Design review: a helical minibinder for the response regulator TmoT

The target is TmoT, a response regulator protein from Burkholderiaceae, and the site asks a binder to solve two problems at once. One part is a greasy, shallow surface built from small and medium side chains, including A15, V16, A19, L23 and I112, where close fit matters and there is little depth to fill. Around it lie charged and polar groups: the acids D13, E104 and D108, the base K105 and the amide N110. P106 and V107 sit on a loop between the two kinds of surface. A binder therefore needs nonpolar contact in the middle and well-placed charge at the edges. Every effect described here is what a structure prediction model expects, structures and outcomes alike; none has been measured, and real binding may differ.

Target sequence, TmoT: MDTSHIVSIVDDDDAVRLATASLVRSFGWDVNDFASAEAFLNSGRVDQTSFLISDIRMPGMSGIELHDCLLKQGHAPPTIFITAFPTAVLHAQTQAQGALALLEKPVDANVIAHWLTTALGSP

Starting binder, a 68-residue minibinder: SREEIIRLARKLYWYAEIRAMVRRARRRLAAGQVRNPREVRRVIRLLERDPRKGRRLQRRLRRLLRQA

Here is the predicted structure of the unmutated complex.
């Protein structure tokens, strides 16, 4: 059965990435986490991703560039972006790309749960 | 219980986020990229002392970091 949803988390901050993965697992979803956009793209796990949580500013490929790449491949899952430095430009970019939300760090766990439930339903 | 696991995961997640915010603030202090360094240091110390007081203090720190 393909009833399980896999949430992919892309964030170069190890402590936050692992804590976010544990949080999302505690909500009941399966999680893959990646320290870079390139690691995610090269993982072979893009097609199985049901929801993407991505930081924007990362070494190498940014979250915006990652999402644009996924759109061009036809594989962009529901996505929320997270940033410490939101700007009007970033809001415009994420809206233009069809992301569900751009969230400012620190992100409340309830907001993460809200977007997961809205996009995926119950785990 | 499942509720206890979720509550712990939420708490540990929040502490990880607060610690990351403090790390970013300290890097910006060291780089001279903060408009109000004395106030930023004060809020960091309060957050480190008691992360449970975090929401008002994290919002204060966020505003202070935006002003640079």
């Amino acid at each position: 059965m393909d009833t399980s949803h896999i949430v992919s988390i892309v964030d170069d901050d190890d402590a936050v990435r692992l804590a976010t993965a544990s949080l999302v697992r505690s909500f009941g979803w399966d999680v893959n986490d990646f320290a870079s956009a390139e690691a995610f793209l090269n993982s072979g796990r893009v097609d199985q991703t049901s929801f993407l949580i991505s930081d924007i500013r990362m070494p190498g490929m940014s979250g915006i560039e990652l999402h644009d790449c996924l759109l061009k491949q036809g594989h962009a899952p529901p996505t929320i972006f997270i940033t410490a430095f939101p700007t009007a430009v970033l809001h415009a970019q994420t809206q233009a790309q069809g992301a569900l939300a751009l969230l400012e760090k620190p992100v409340d766990a309830n907001v993460i749960a809200h977007w997961l439930t809205t996009a995926l339903g119950s785990p | 219980s499942r509720e206890e696991i979720i509550r712990l995961a939420r708490k540990l997640y929040w502490y990880a986020e607060i610690r990351a915010m403090v790390r970013r603030a300290r890097r910006r202090l060291a780089a001279g990229q903060v408009r109000n360094p004395r106030e930023v240091r004060r809020v960091i110390r309060l957050l480190e002392r008691d992360p449970r007081k975090g929401r008002r203090l994290q919002r204060r720190l966020r505003r202070l970091l935006r002003q640079a």

The starting binder meets the target with helices 1 and 3. On helix 1, Y13 is the central residue: it touches A19, T20, L23, V107, A109 and I112, and its side chain hydrogen-bonds to the backbone of V107. I6 rests against S26, A9 against L23, and R10 against L23 while hydrogen-bonding to N110. W14, E17 and M21 all contact P106, R23 forms a salt bridge with D13, and R24 lies against A84 and close to K105, which carries the same charge. On helix 3, R55 pairs with D108, Q58 contacts P106, and R62 and R66 both pair with E104. This design is the first running best.

The first variant combines R10L on helix 1 with R62K on helix 3. It ranks far lower than the running best, which stays in place. Leucine at 10 still touches the target's L23 but, lacking a polar group, gives up the hydrogen bond to N110. K62 keeps the salt bridge with E104 and adds contacts to P106 and the backbone of K105. The lost hydrogen bond is the only visible deficit, and it seems too small to explain so large a drop.

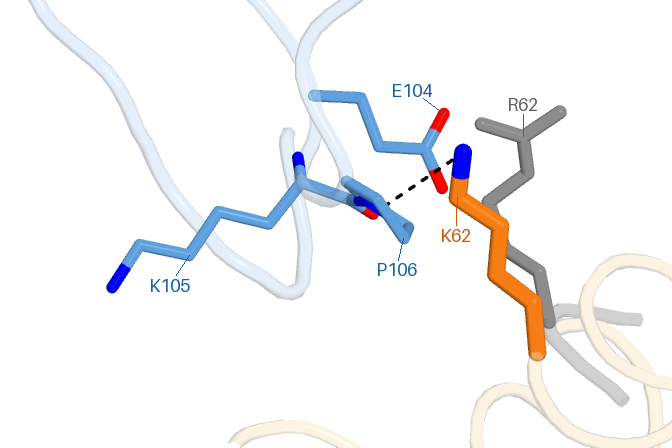
Close-up of R62K, with the old side chain in gray, the new one in orange and the target's E104, K105 and P106 in blue. Each close-up shows one of several predicted models, with close polar atoms joined by dashes; the description keeps to bonds found in a majority of the models.

The next variant carries W14Y, A16W and R66N. It is expected to be a much weaker binder, and the running best is kept. Before the change, W14 covers P106, A16 sits lightly over A15, V16 and A19, and R66 pairs with E104. The model does not settle on a placement for the new residues, so their contacts cannot be read. A plausible reason is size: tryptophan is very bulky for a spot where alanine faces other small side chains. The three mutations are not separated, however.

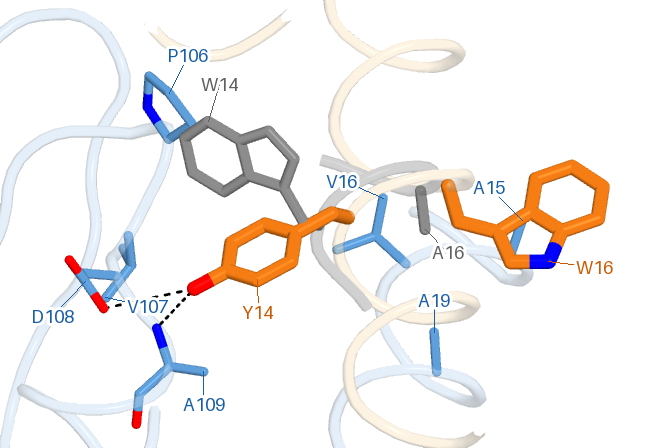
Close-up of W14Y and A16W near the target's A15, V16, A19, P106, V107, D108 and A109.

I6V, A9S and R10Q come next, all on the face of helix 1 that meets S26, L23 and N110. This variant performs about level with the running best, which is not replaced. V6 still touches S26 and also reaches F27, S9 stays against L23, and Q10 keeps both L23 and the hydrogen bond to N110 while adding A109. The near-tie fits the contacts, since glutamine is polar enough to preserve the link to N110 without arginine's charge.

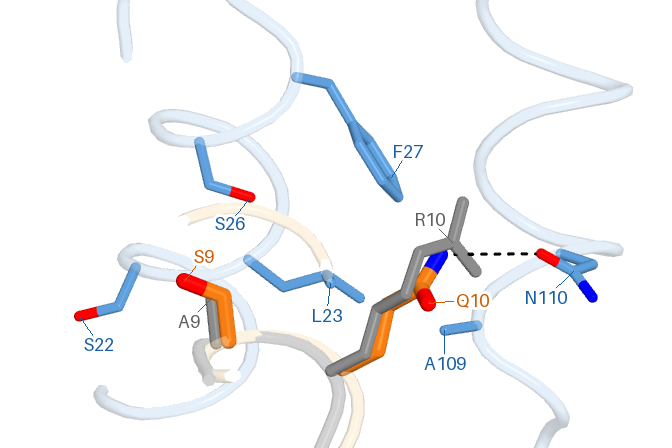
Close-up of R10Q and A9S near the target's S22, L23, S26, F27, A109 and N110.

Another variant joins R10E, Y13K and R28M. It underperforms the running best in silico by a wide margin and is dropped. Y13 had been the aromatic center of the interface, R10 had bonded to N110, and R28 had only grazed F85. No reliable placement emerges for the replacements. The likeliest inference is that a charged lysine suits the nonpolar surface around L23 and I112 poorly, though the other two mutations may share the blame.

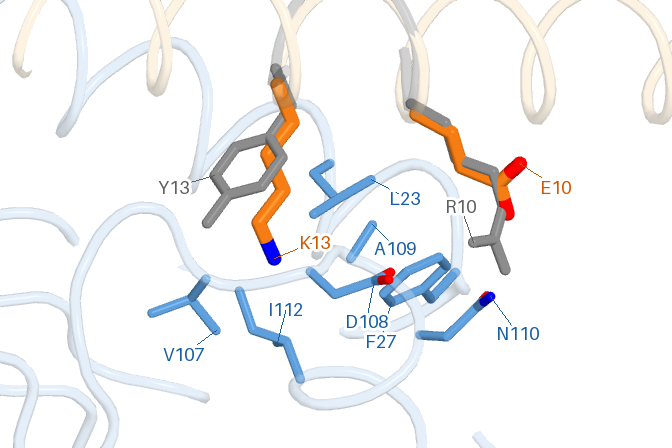
Close-up of Y13K and R10E, with the variant laid onto the earlier design's pose, near the target's L23, F27, V107, D108, A109, N110 and I112.

In the following variant, I6M and R24F are made together. It ranks lower than the running best, which carries on unchanged. M6 holds S26 and adds F27. F24 leaves A84 and K105 for F85, which L65 and R66 of the binder now touch as well, and R62 gains a hydrogen bond to the backbone of K105. Against those gains, M21 loses P106. On balance the contacts do not account for the decline; more aromatic contact at F85 evidently does not guarantee a better prediction.

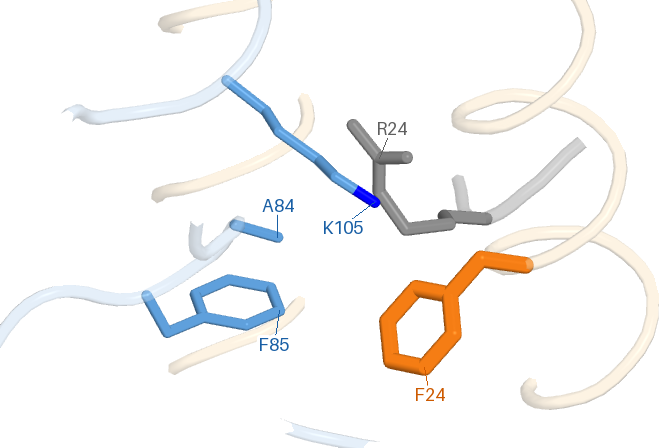
Close-up of R24F near the target's A84, F85 and K105.

A9S returns, this time with Q58N on helix 3. The variant is expected to be a weaker binder than the running best, so neither mutation is kept. Both new residues hold their direct contacts, S9 with L23 and N58 with P106. The losses appear nearby: R10 no longer touches L23, and Y13 gives up A109 and its hydrogen bond to the backbone of V107. The weakened Y13 contacts may explain the result, but which mutation disturbs them is unclear.

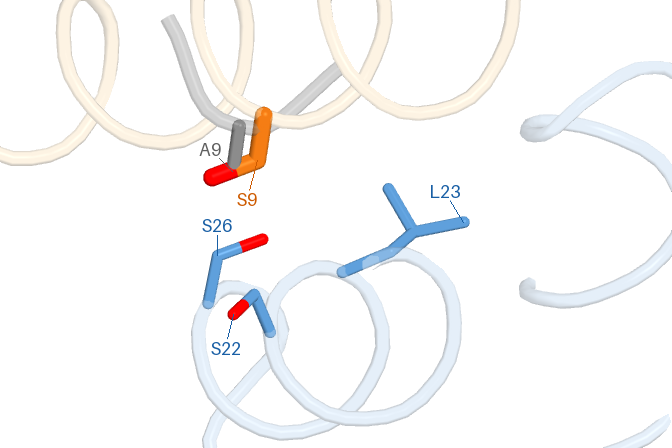
Close-up of A9S near the target's S22, L23 and S26.

E17Q and R55K are tested as a pair. The outcome is roughly a draw, and the running best stands. Q17 remains on P106 and its side chain gains a hydrogen bond to the backbone of V107, while Y13 loses its own bond there. K55 keeps the positive charge but no longer holds D108, and R24 drops A84 and K105. Gains and losses may simply offset one another, and the pair cannot show what either mutation does alone.

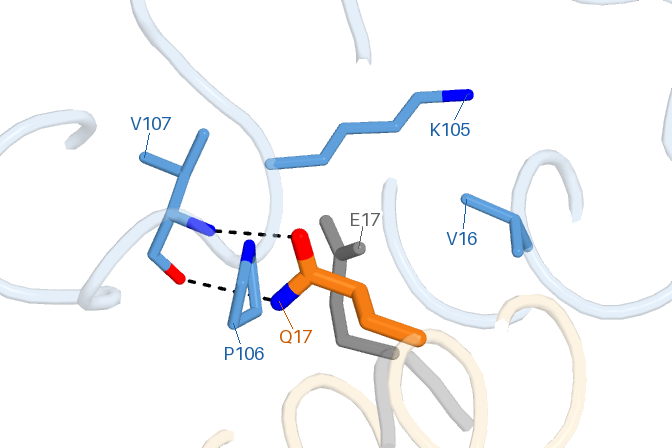
Close-up of E17Q near the target's V16, K105, P106 and V107.

The next variant brings together I6S, R23H and R66Y. It ranks far below the running best and goes no further. The originals supply a nonpolar contact at S26, a salt bridge with D13 and a salt bridge with E104. The replacements have no dependable placement, so the new interface cannot be described. One inference is that two acidic target residues lose dependable positive partners, since tyrosine is neutral and histidine is often uncharged, but the three effects are tangled.

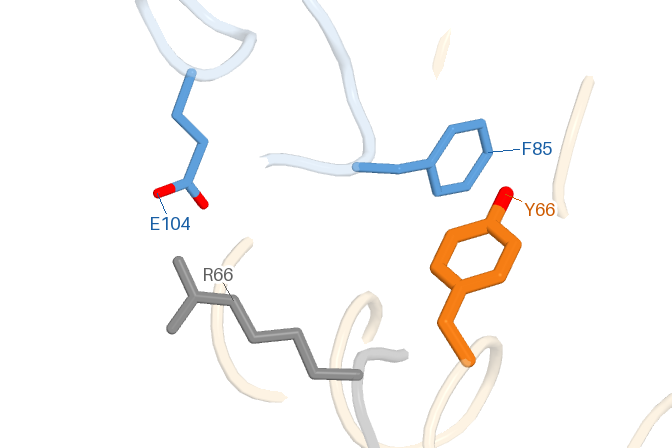
Close-up of R66Y near the target's F85 and E104.

R2P and R28K sit near opposite ends of helix 1. Together they leave the predicted ranking about where it was, and the running best is retained. R2 had only light contact with S26, F27 and G28, and P2 has no lasting contact at all. K28 grazes F85 much as arginine did. With so little touching the target at either position before the change, a small effect is unsurprising.

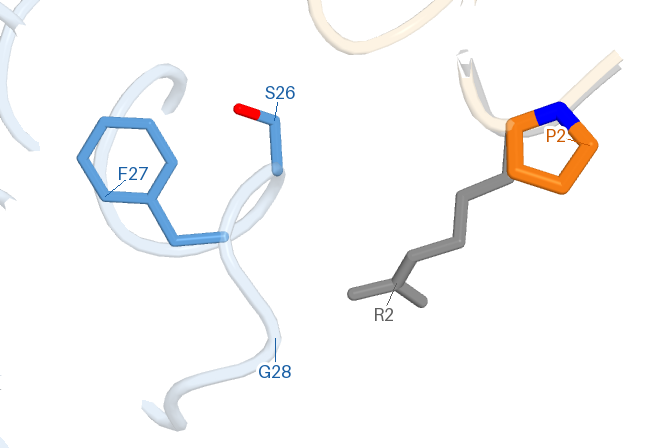
Close-up of R2P near the target's S26, F27 and G28.

Now R2K, R10H and Q58R are combined. The variant is expected to bind much more weakly than the running best and is set aside. H10 touches L23, F27 and A109 but loses the hydrogen bond to N110. R58 keeps P106 and gains a salt bridge with D108, K2 has no steady contact, and W14 comes away from P106. The loss of the tryptophan contact may matter, yet the visible changes are mixed and do not fully explain a fall this large.

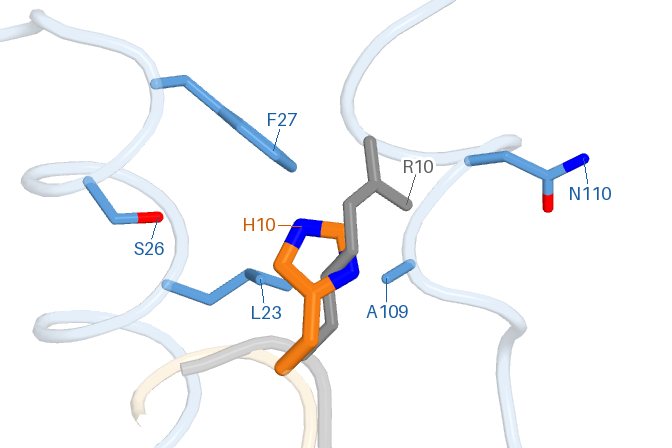
Close-up of R10H near the target's L23, S26, F27, A109 and N110.

A16D, E17S and R23A change three positions along helix 1. This variant greatly underperforms the running best in silico, and none of its mutations is kept. A16 had rested lightly over A15, V16 and A19, E17 had touched P106, and R23 had paired with D13. The new side chains are not placed with any confidence. An acid facing a small nonpolar patch is a likely problem, and alanine at 23 cannot pair with D13, but the variant does not divide the cost between them.

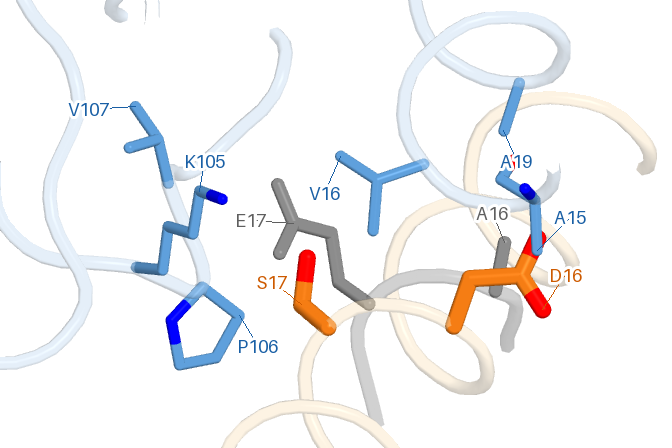
Close-up of A16D and E17S near the target's A15, V16, A19, K105, P106 and V107.

E4R, Y15Q and R66K are introduced together. The variant ranks higher than the running best, so all three mutations are carried forward. Positions 4 and 15 have no steady target contact before or after. K66 forms the same kind of salt bridge with E104 that R66 did, since both side chains are positively charged. The direct contacts therefore show no reason for the gain, and it cannot be assigned to any one of the three.

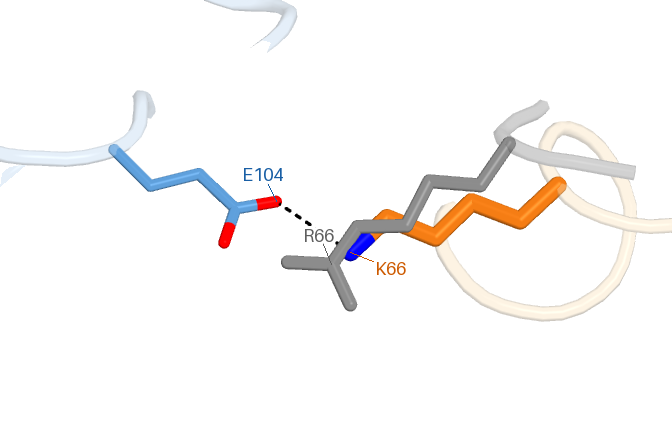
Close-up of R66K near the target's E104.

On this new running best, E17Q is tried with M21L. The variant outperforms it in silico, and both mutations are carried forward. Q17 stays on P106 and its side chain hydrogen-bonds to the backbone of V107, while L21 lets go of P106. A16 now meets V16, and R62 reaches P106. There are costs too: R10 leaves L23 for A109, and Y13 loses its contact and hydrogen bond with V107. A neutral, polar side chain at 17 may suit this loop, but the benefit belongs to the pair.

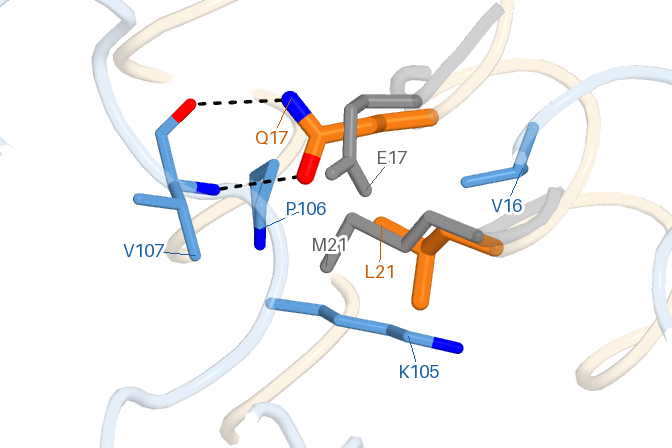
Close-up of E17Q and M21L near the target's V16, K105, P106 and V107.

A9I and K66D are made in the updated design. This variant ranks lower, and the running best remains. I9 makes more contact than alanine, reaching S22, L23 and S26, but I6 gives up S26. D66 loses the salt bridge with E104 and only brushes F85. The plainest inference is charge: aspartate and E104 are both negative and should repel. Even so, the larger side chain at 9 may also contribute.

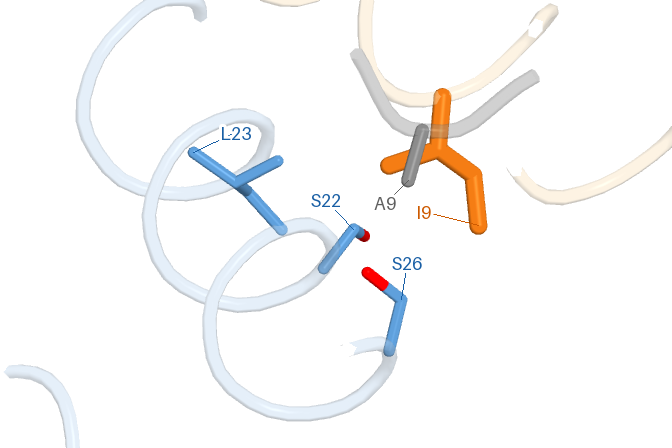
Close-up of A9I near the target's S22, L23 and S26.

Y13F, Q58L and K66R are next. The combination is predicted to be a weaker binder than the running best and is not adopted. F13 retains T20, L23, A109 and I112 and regains V107, though it loses A19. R66 still pairs with E104 and also touches F85. L58 has only slight contact with P106, and R62 leaves that proline as well. Reduced cover over P106 is a possible reason, but tyrosine's missing hydroxyl could matter too.

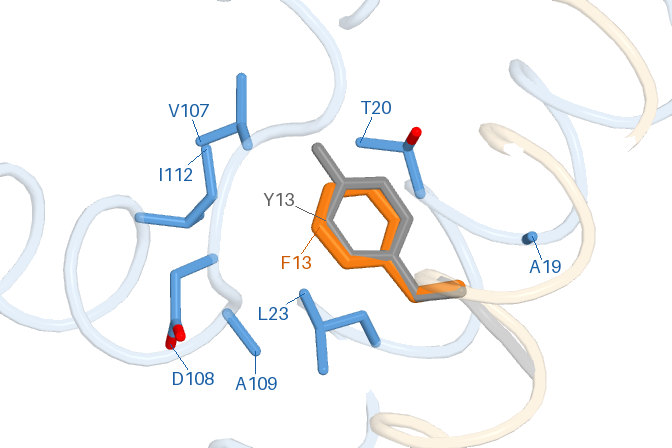
Close-up of Y13F near the target's A19, T20, L23, V107, D108, A109 and I112.

R10A is paired with R52E, a loop mutation. The result is about even with the running best, which is kept. A10 is too short and nonpolar to hold N110, and it has only faint contact with L23 and A109. Position 52 makes no steady contact in either form. The hydrogen bond to N110 therefore looks dispensable in this context, which also argues against its loss alone explaining the steep falls seen with leucine or histidine at 10.

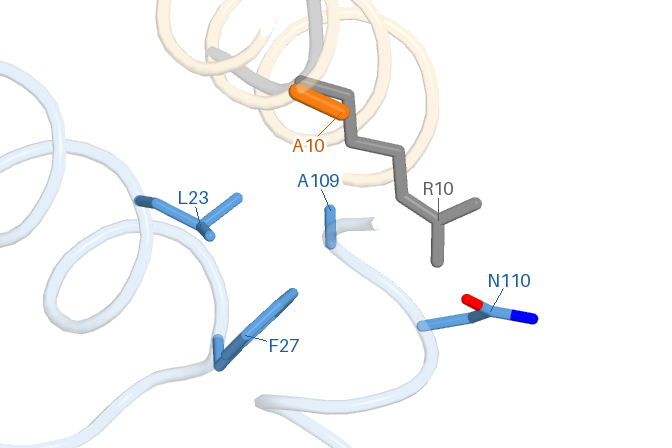
Close-up of R10A near the target's L23, F27, A109 and N110.

Q17N, R23Y and R28I form another combination. It ranks lower than the running best and is not carried forward. N17, one carbon shorter than glutamine, keeps P106 but loses the hydrogen bond to the backbone of V107, although Y13 regains one there. Y23 cannot replace the salt bridge with D13. I28 gains F85, while A9 and A16 lose L23 and V16. The missing charge at 23 is a reasonable suspect, without being isolated.

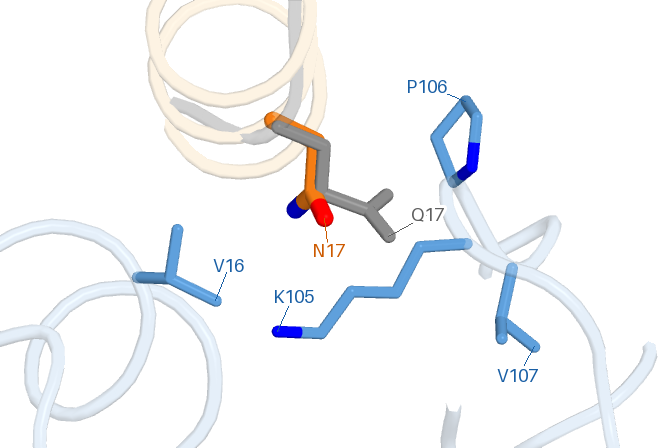
Close-up of Q17N near the target's V16, K105, P106 and V107.

R10K, Y13L and R23K complete the set. The variant is expected to be a weaker binder, leaving the running best unchanged. K10 preserves both A109 and the hydrogen bond to N110. L13 keeps A19 and T20 but loses L23, A109 and I112, and K23 has no steady contact with D13 despite its positive charge. The smaller, non-aromatic side chain at 13 probably covers less of the nonpolar surface, though the lost salt bridge may weigh in as well.

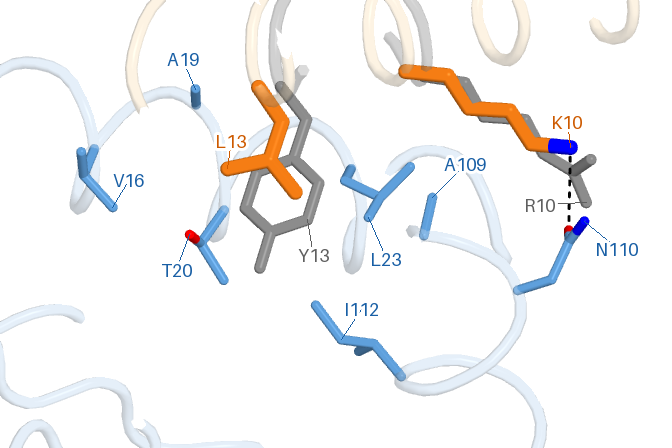
Close-up of Y13L and R10K near the target's V16, A19, T20, L23, A109, N110 and I112.

The overall best design is therefore the start with E4R, Y15Q, E17Q, M21L and R66K, and it ranks higher than the start.

Final binder: SRERIIRLARKLYWQAQIRALVRRARRRLAAGQVRNPREVRRVIRLLERDPRKGRRLQRRLRRLLKQA

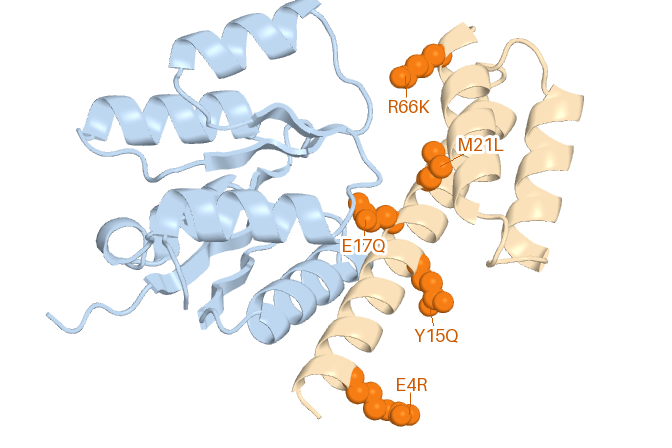
The whole final complex, with the target in pale blue, the binder in pale orange and the side chains that differ from the start as orange spheres.

For this target, the predictions favor a large aromatic residue at the center of helix 1. Y13 spans A19, T20, L23, A109 and I112, and the variants with lysine, phenylalanine or leucine there all rank lower, though always with other mutations present. Beside it, position 16 seems to want something small and nonpolar: alanine fits against V16, while the variants with tryptophan or aspartate fall far behind. W14 and Q58 cover P106, and every variant that changes either one ranks lower, again in mixed company.

At the edges, charge is the clearest guide. The predictions favor a positive side chain at 66 facing E104; lysine and arginine both form that salt bridge, while asparagine, tyrosine and aspartate appear only in lower-ranked variants. Arginine at 23 is favored opposite D13, since no replacement tried there keeps the salt bridge, not even lysine. R55 pairs with D108, but losing that pair is tolerated in one variant. Glutamine at 17 combines contact with P106 and a hydrogen bond to V107, and appears in both a level variant and a higher-ranked one.

Some positions look more forgiving. Position 10 accepts glutamine or alanine without a clear change, so its bond to N110 is useful rather than essential. Position 6 tolerates valine in one variant, but the one with serine does far worse. What the predictions advise against is bulk or negative charge over the A15, V16 and A19 patch, an acid facing E104, and the assumption that more contacts always mean a better design. Because nearly every lesson comes from mutations made together, single changes at 13, 17, 23 and 66 would be the most informative next comparisons.